User: What surface does this 93-residue minibinder cover on tRNA-specific adenosine deaminase from Staphylococcus aureus?

Target: MTNDIYFMTLAIEEAKKAAQLGEVPIGAIITKDDEVIARAHNLRETLQQPTAHAEHIAIERAAKVLGSWRLEGCTLYVTLEPCVMCAGTIVMSRIPRVVYGADDPKGGCSGSLMNLLQQSNFNHRAIVDKGVLKEACSTLLTTFFKNLRANKKSTN

Starting binder: GKKYEKKYKKFIEAVMARFKELVQEEEGKDKEEFIKNLEEDREEYKAFRKLLLKKAKEYENDEEIRDMLLAAALLVKENIKYIEEKLEELKNQ

A model of the two together, with the target as the first chain:
């Protein structure tokens, strides 16, 4: 059995750092051989960069550590189901396993809106395990957006 | 360019720059394995691009989702182009 709860706990710690920065609280961890090789959190607004999503940053960091665009043997832990763009980079980097916490019914591409990771005609299909620490991951997001809506009401 | 191309231009450029750097780092290793890996990636990326384009048609009435799918397909196309150029270089050397 893997230590998925432990690694998702680390991803949640990263998500909390994003929340402290006023970013959507999404965190990501990449492991290989049960060792953390990259961690990241959402920095899109802070860096004003469209590539500053938690999972994309983690993938770039892991690729640099390994010296390869192929992240074979790696597991990505992310607190929120990947969107289209991040699902694209996951497929292209050939990550064999993705673990996520909260579903994203509106934009998630690992089973909610559509599934870009697990197509029967791919030679390499990611294993997707969902719902790890789902309530904790979901609560971070709902709390963040409730606070954001409250702030917007004060300006409208 | 098209609206989605301008919106995702910086994202595509950043990913392509990193991909090229990583391919160059791997190139200095086992040449036969490197070529085999590139050929495998090319075929898998071609299948993935077809899926992205199919999904973009399915979501044509959702501009935001459609545009993200088209941008991802463009990124994959650029990766395939680079792989094909690299394979051609290696066959001539």
């Amino acid at each position: 059995m893997t230590n998925d709860i432990y690694f998702m706990t680390l991803a949640i710690e990263e998500a909390k750092k994003a929340a402290q920065l006023g970013e959507v609280p999404i965190g990501a961890i990449i492991t290989k051989d049960d060792e953390v090789i990259a961690r990241a959190h959402n920095l899109r607004e802070t860096l004003q960069q469209p590539t500053a999503h938690a999972e994309h940053i983690a993938i770039e960091r892991a690729a640099k550590v390994l010296g390869s665009w192929r992240l074979e043997g790696c597991t990505l832990y992310v607190t929120l189901e990947p969107c289209v763009m991040c699902a694209g980079t996951i497929v292209m980097s050939r990550i064999p396993r993705v673990v996520y916490g909260a579903d994203d019914p509106k934009g998630g591409c690992s089973g909610s809106l559509m599934n870009l990771l697990q197509q029967s005609n791919f030679n390499h299909r990611a294993i997707v395990d969902k719902g790890v620490l789902k309530e904790a991951c979901s609560t971070l997001l709902t709390t963040f957006f409730k606070n954001l809506r409250a702030n917007k009401k004060s300006t409208n | 360019g098209k609206k989605y191309e301008k919106k995702y231009k910086k994202f595509i450029e950043a990913v392509m720059a990193r991909f090229k750097e990583l391919v160059q780092e791997e190139e200095g290793k086992d040449k036969e394995e490197f070529i085999k890996n590139l050929e495998e990636d090319r075929e898998e990326y071609k299948a993935f691009r077809k899926l992205l384009l199919k999904k973009a048609k399915e979501y044509e009435n959702d501009e935001e989702i459609r545009d993200m799918l088209l941008a991802a397909a463009l990124l994959v196309k650029e990766n395939i182009k680079y792989i094909e150029e690299k394979l051609e270089e290696l066959k001539n050397q």

Reply: Its three helices cover a largely hydrophobic patch, including target Val84, Met85, Gly88, Met92 and Phe122, bordered by Trp69 and the charged Glu60, Arg70 and Arg94. All structures and binding effects here are predicted, not measured.

User: Each step mutates the reference, the best binder so far. Take p.Ala72Asn: keep or toss, binding-wise?

Reply: Keep; predicted binding improves greatly. On helix 3, alanine only grazes target Val84 and Met85. Asparagine hydrogen-bonds to the backbone of Val84 and Gly88, probably satisfying polar groups within a greasy surface. This becomes the reference.

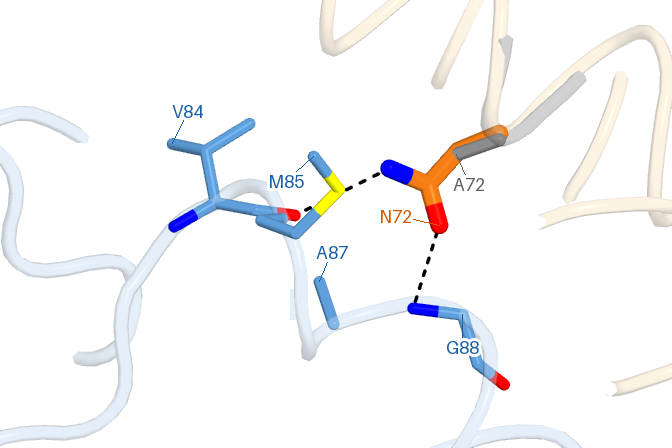
Binder p.Ala72Asn near target Val84 and Gly88, with the old side chain gray, the new orange and target residues blue. Here and below, any dashes link polar atoms that lie close in one sampled model; only those that persist from model to model count as bonds in the text.

User: Does p.Asn72Arg weaken binding?

Reply: Yes, severely, in the prediction. Asparagine's backbone bonds give way to no dependable binding arrangement. Arginine may be too long and charged for this spot. Asn72 stays.

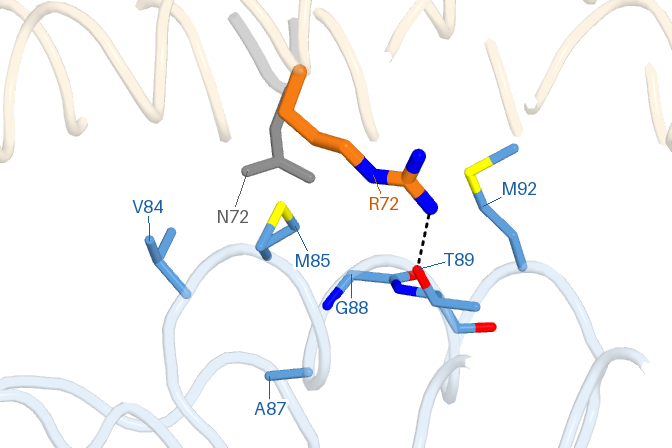
Binder p.Asn72Arg near target Val84, Gly88 and Met92.

User: How would p.Phe19Met with p.Leu22Ile change engagement with the target?

Reply: Predicted engagement stays about level. Both helix 1 positions still touch target Trp69, while Met19 adds target Met92 and Ile22 adds Lys64 and Gly67. Neighbouring binder residues lose their Trp69 contacts, perhaps offsetting that. The reference stands.

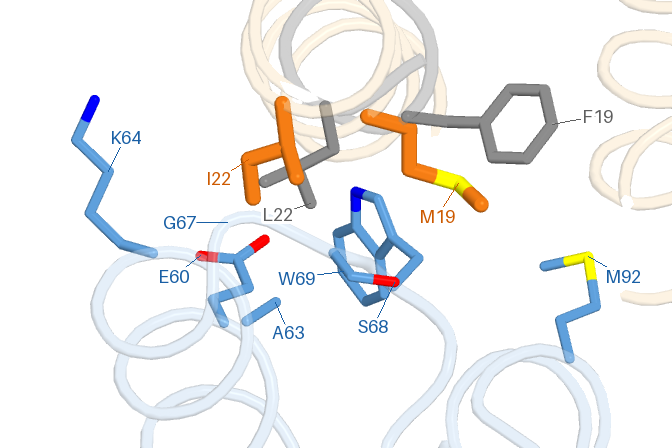
Binder p.Phe19Met and p.Leu22Ile near target Lys64, Trp69 and Met92.

User: Choose one label for p.Glu26Met: beneficial, detrimental, or neutral.

Reply: Detrimental, by a wide computed margin. Glu26 on helix 1 hydrogen-bonds to target Ser68, rests against Trp69 and forms a salt bridge with Arg70. With methionine, the binder cannot be placed reliably, possibly because the negative charge is gone. Glu26 stays.

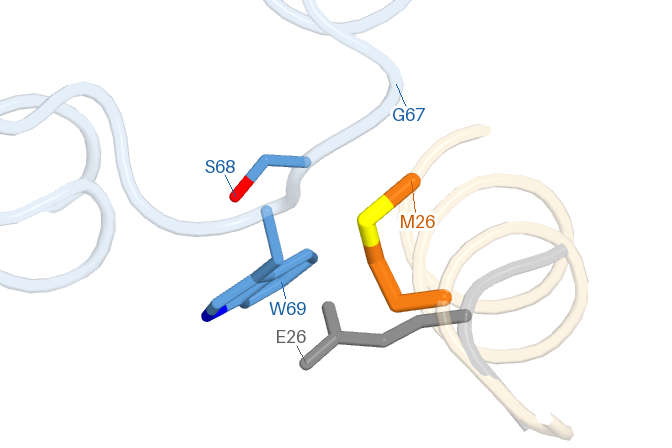
Binder p.Glu26Met near target Ser68 and Trp69, with the old binder overlaid on the new pose.

User: How would binding shift with p.Glu44Phe?

Reply: It is predicted to stay about the same. Glu44 on helix 2 hydrogen-bonds to the backbone of target Asn123 and His124. Phenylalanine instead lies against Gly88, Val91 and Phe122, and the binder repositions. Polar bonds seem evenly traded for hydrophobic contact, and the reference stands.

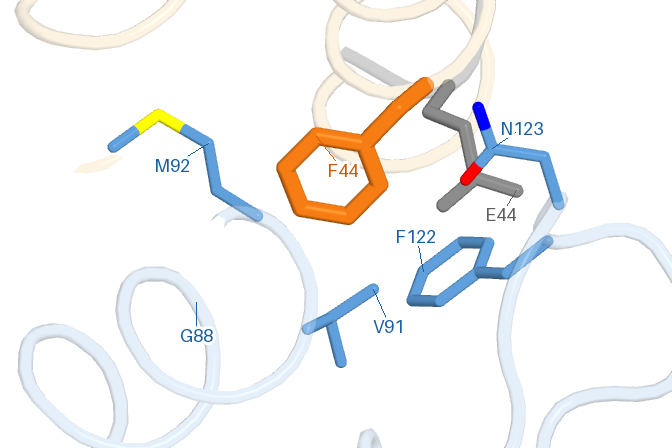
Binder p.Glu44Phe near target Val91, Phe122 and Asn123, with the old binder overlaid on the new pose.

User: Keep or toss p.Lys55Met with p.Met68Ala?

Reply: Either; modelled binding hardly moves, so the reference holds. Position 55 on helix 2 still meets target Met114, and position 68 on helix 3 still meets Val84 and Met85, even as alanine. Keeping those partners may explain the tolerance.

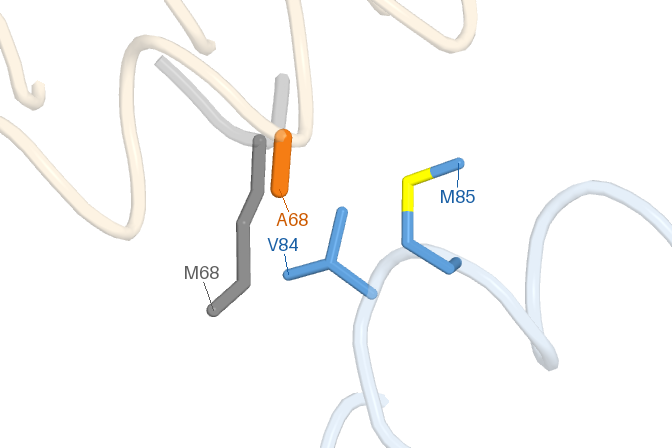
Binder p.Met68Ala near target Val84 and Met85.

User: Does p.Ala14Thr with p.Lys29Leu weaken binding?

Reply: Yes, predicted binding drops sharply. Position 14 on helix 1 swaps a faint touch on target Thr51 for one on Glu60. Loop position 29 loses its light contact with target Leu66 and Gly67. Such small changes don't explain the drop, and neither mutation can be blamed alone. Both are discarded.

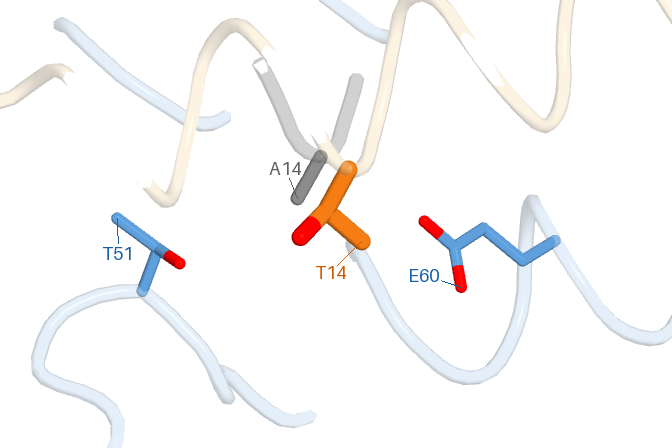
Binder p.Ala14Thr near target Thr51 and Glu60.

User: How would p.Glu44Ser with p.Leu51Val change engagement?

Reply: It strengthens predicted engagement slightly. On helix 2, Ser44 gives up glutamate's backbone bonds and only brushes target His124. Val51 keeps target Gln119 and exchanges Leu116 for Phe122. That aromatic contact may help, but this step cannot separate the mutations. Both enter the reference.

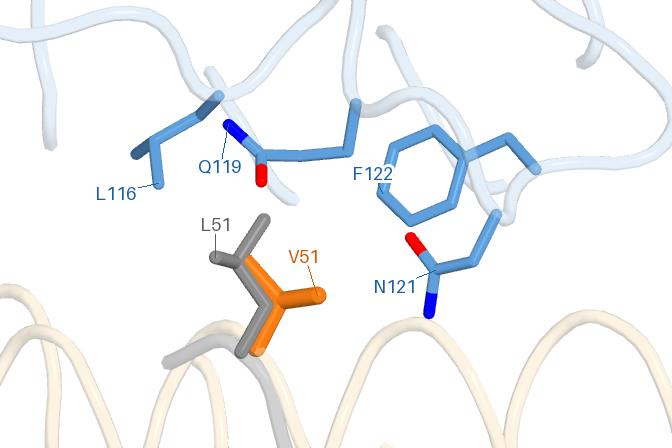
Binder p.Leu51Val near target Leu116, Gln119 and Phe122.

User: Is p.Phe48Trp with p.Ile65Met beneficial, detrimental, or neutral?

Reply: Strongly detrimental, as modelled. Trp48 on helix 2 retains target Gly88, Val91 and Phe122 and adds Leu116. Position 65 on helix 3 leaves target Leu113 for Val84, Cys109 and Met114. Meanwhile, binder Tyr8 and Val51 lose contacts, so the new shapes may disturb the surrounding fit. Neither mutation is kept.

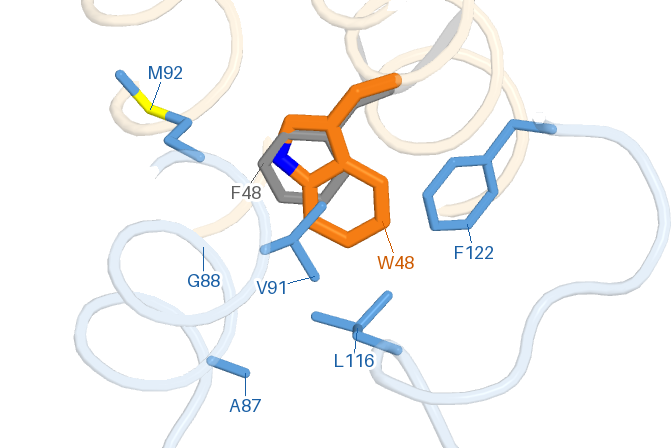
Binder p.Phe48Trp near target Gly88, Val91, Leu116 and Phe122.

User: How would binding shift with p.Arg18His?

Reply: No real shift is expected. Arg18 on helix 1 touches target Glu60 and Trp69, without a salt bridge in this reference. Histidine retains the Glu60 contact, which apparently suffices. Arg18 stays.

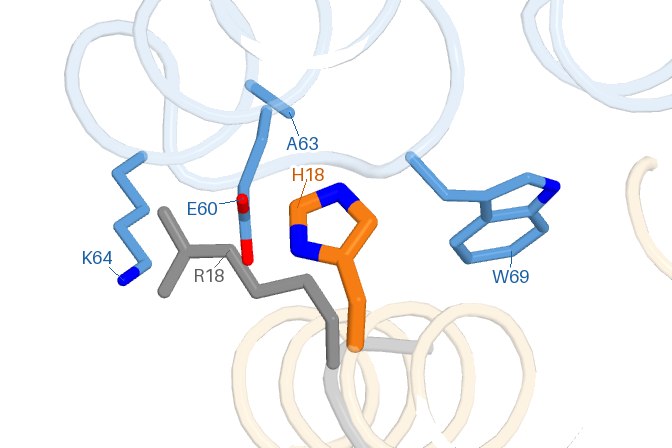
Binder p.Arg18His near target Glu60 and Trp69.

User: And p.Tyr45Met: keep or toss?

Reply: Toss; computed binding is much worse. Both side chains reach target Met92 from helix 2, but only tyrosine hydrogen-bonds to its backbone. Binder Asn72 also loses backbone bonds to target Met85 and Gly88, suggesting that tyrosine helps seat this region.

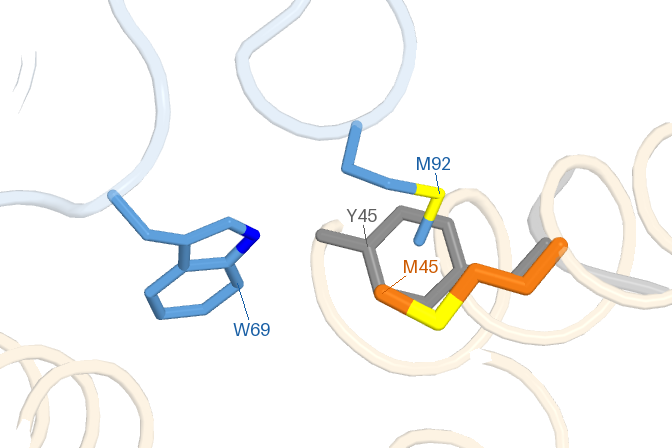
Binder p.Tyr45Met near target Trp69 and Met92.

User: Does p.Phe48Arg weaken binding?

Reply: Yes, the predicted loss is large. Phe48 sits against target Gly88, Val91 and Phe122, whereas the arginine variant has no trustworthy placement. Burying a charge in that nonpolar patch is probably costly. Phe48 stays.

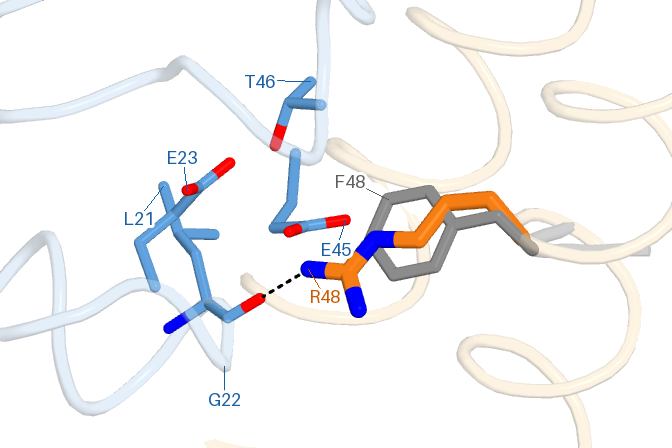
Binder p.Phe48Arg with target Leu21, Glu23 and Glu45, the old binder overlaid on the new pose.

User: How would p.Asn79Val change engagement?

Reply: It leaves modelled engagement essentially unchanged. Either side chain on helix 3 leans on target Met92, so the amide seems dispensable. The reference holds.

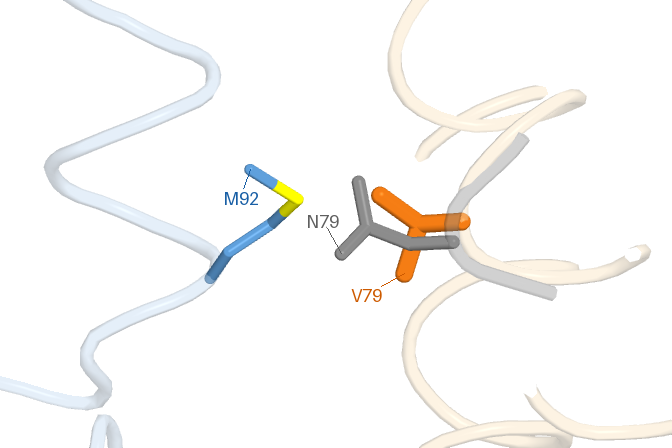
Binder p.Asn79Val near target Met92.

User: Which label fits p.Leu22Ile with p.Ser44Phe: beneficial, detrimental, or neutral?

Reply: Beneficial; predicted binding improves, and both join the reference. Position 22 keeps target Trp69 but loses Ala63. Where serine skims target His124, Phe44 nestles against Gly88, Val91, Met92 and Phe122. The binder shifts, bringing its Phe19 onto target Met92.

Added hydrophobic burial is a plausible reason. Yet Phe44 is neutral when it replaces glutamate in an earlier step, as is Ile22 alongside Met19, so the gain may depend on context and neither earns sole credit.

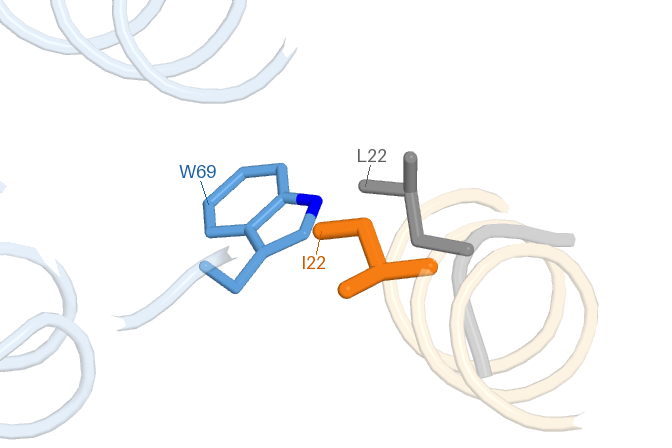
Binder p.Leu22Ile near target Trp69, with the old binder overlaid on the new pose.

User: Which design comes out best overall?

Reply: This latest reference, predicted to bind far better than the start, with a confidently modelled interface. It carries p.Leu22Ile, p.Glu44Phe, p.Leu51Val and p.Ala72Asn.

Final binder: GKKYEKKYKKFIEAVMARFKEIVQEEEGKDKEEFIKNLEEDREFYKAFRKVLLKKAKEYENDEEIRDMLLANALLVKENIKYIEEKLEELKNQ

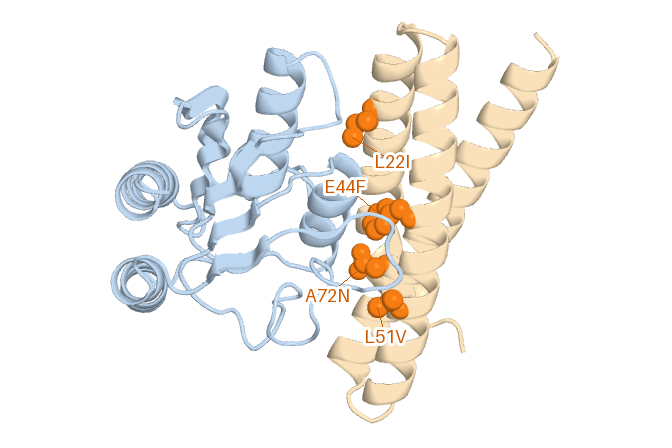
The final complex, with the target pale blue, the binder pale orange and side chains that differ from the start as orange spheres.

User: What does this target want from a binder?

Reply: The predictions favor a hydrophobic centre, with binder Phe44, Phe48 and Val51 around target Phe122, and Ile22 against Trp69. They also favor asparagine at binder position 72 and tyrosine at 45. Both bond to the target backbone in earlier references, though the final pose shows only packing, against Val84 and Met92 respectively.

At the rim, they favor retaining binder Glu26. In the final model, binder Glu40 and Asp41 also pair with target Arg70, though no step tests them. Binder positions 18 and 79 tolerate the substitutions tried, as do 55 and 68 together.

The predictions argue against arginine at binder positions 48 or 72, methionine at 26 or 45, and the pairs Trp48 with Met65 and Thr14 with Leu29.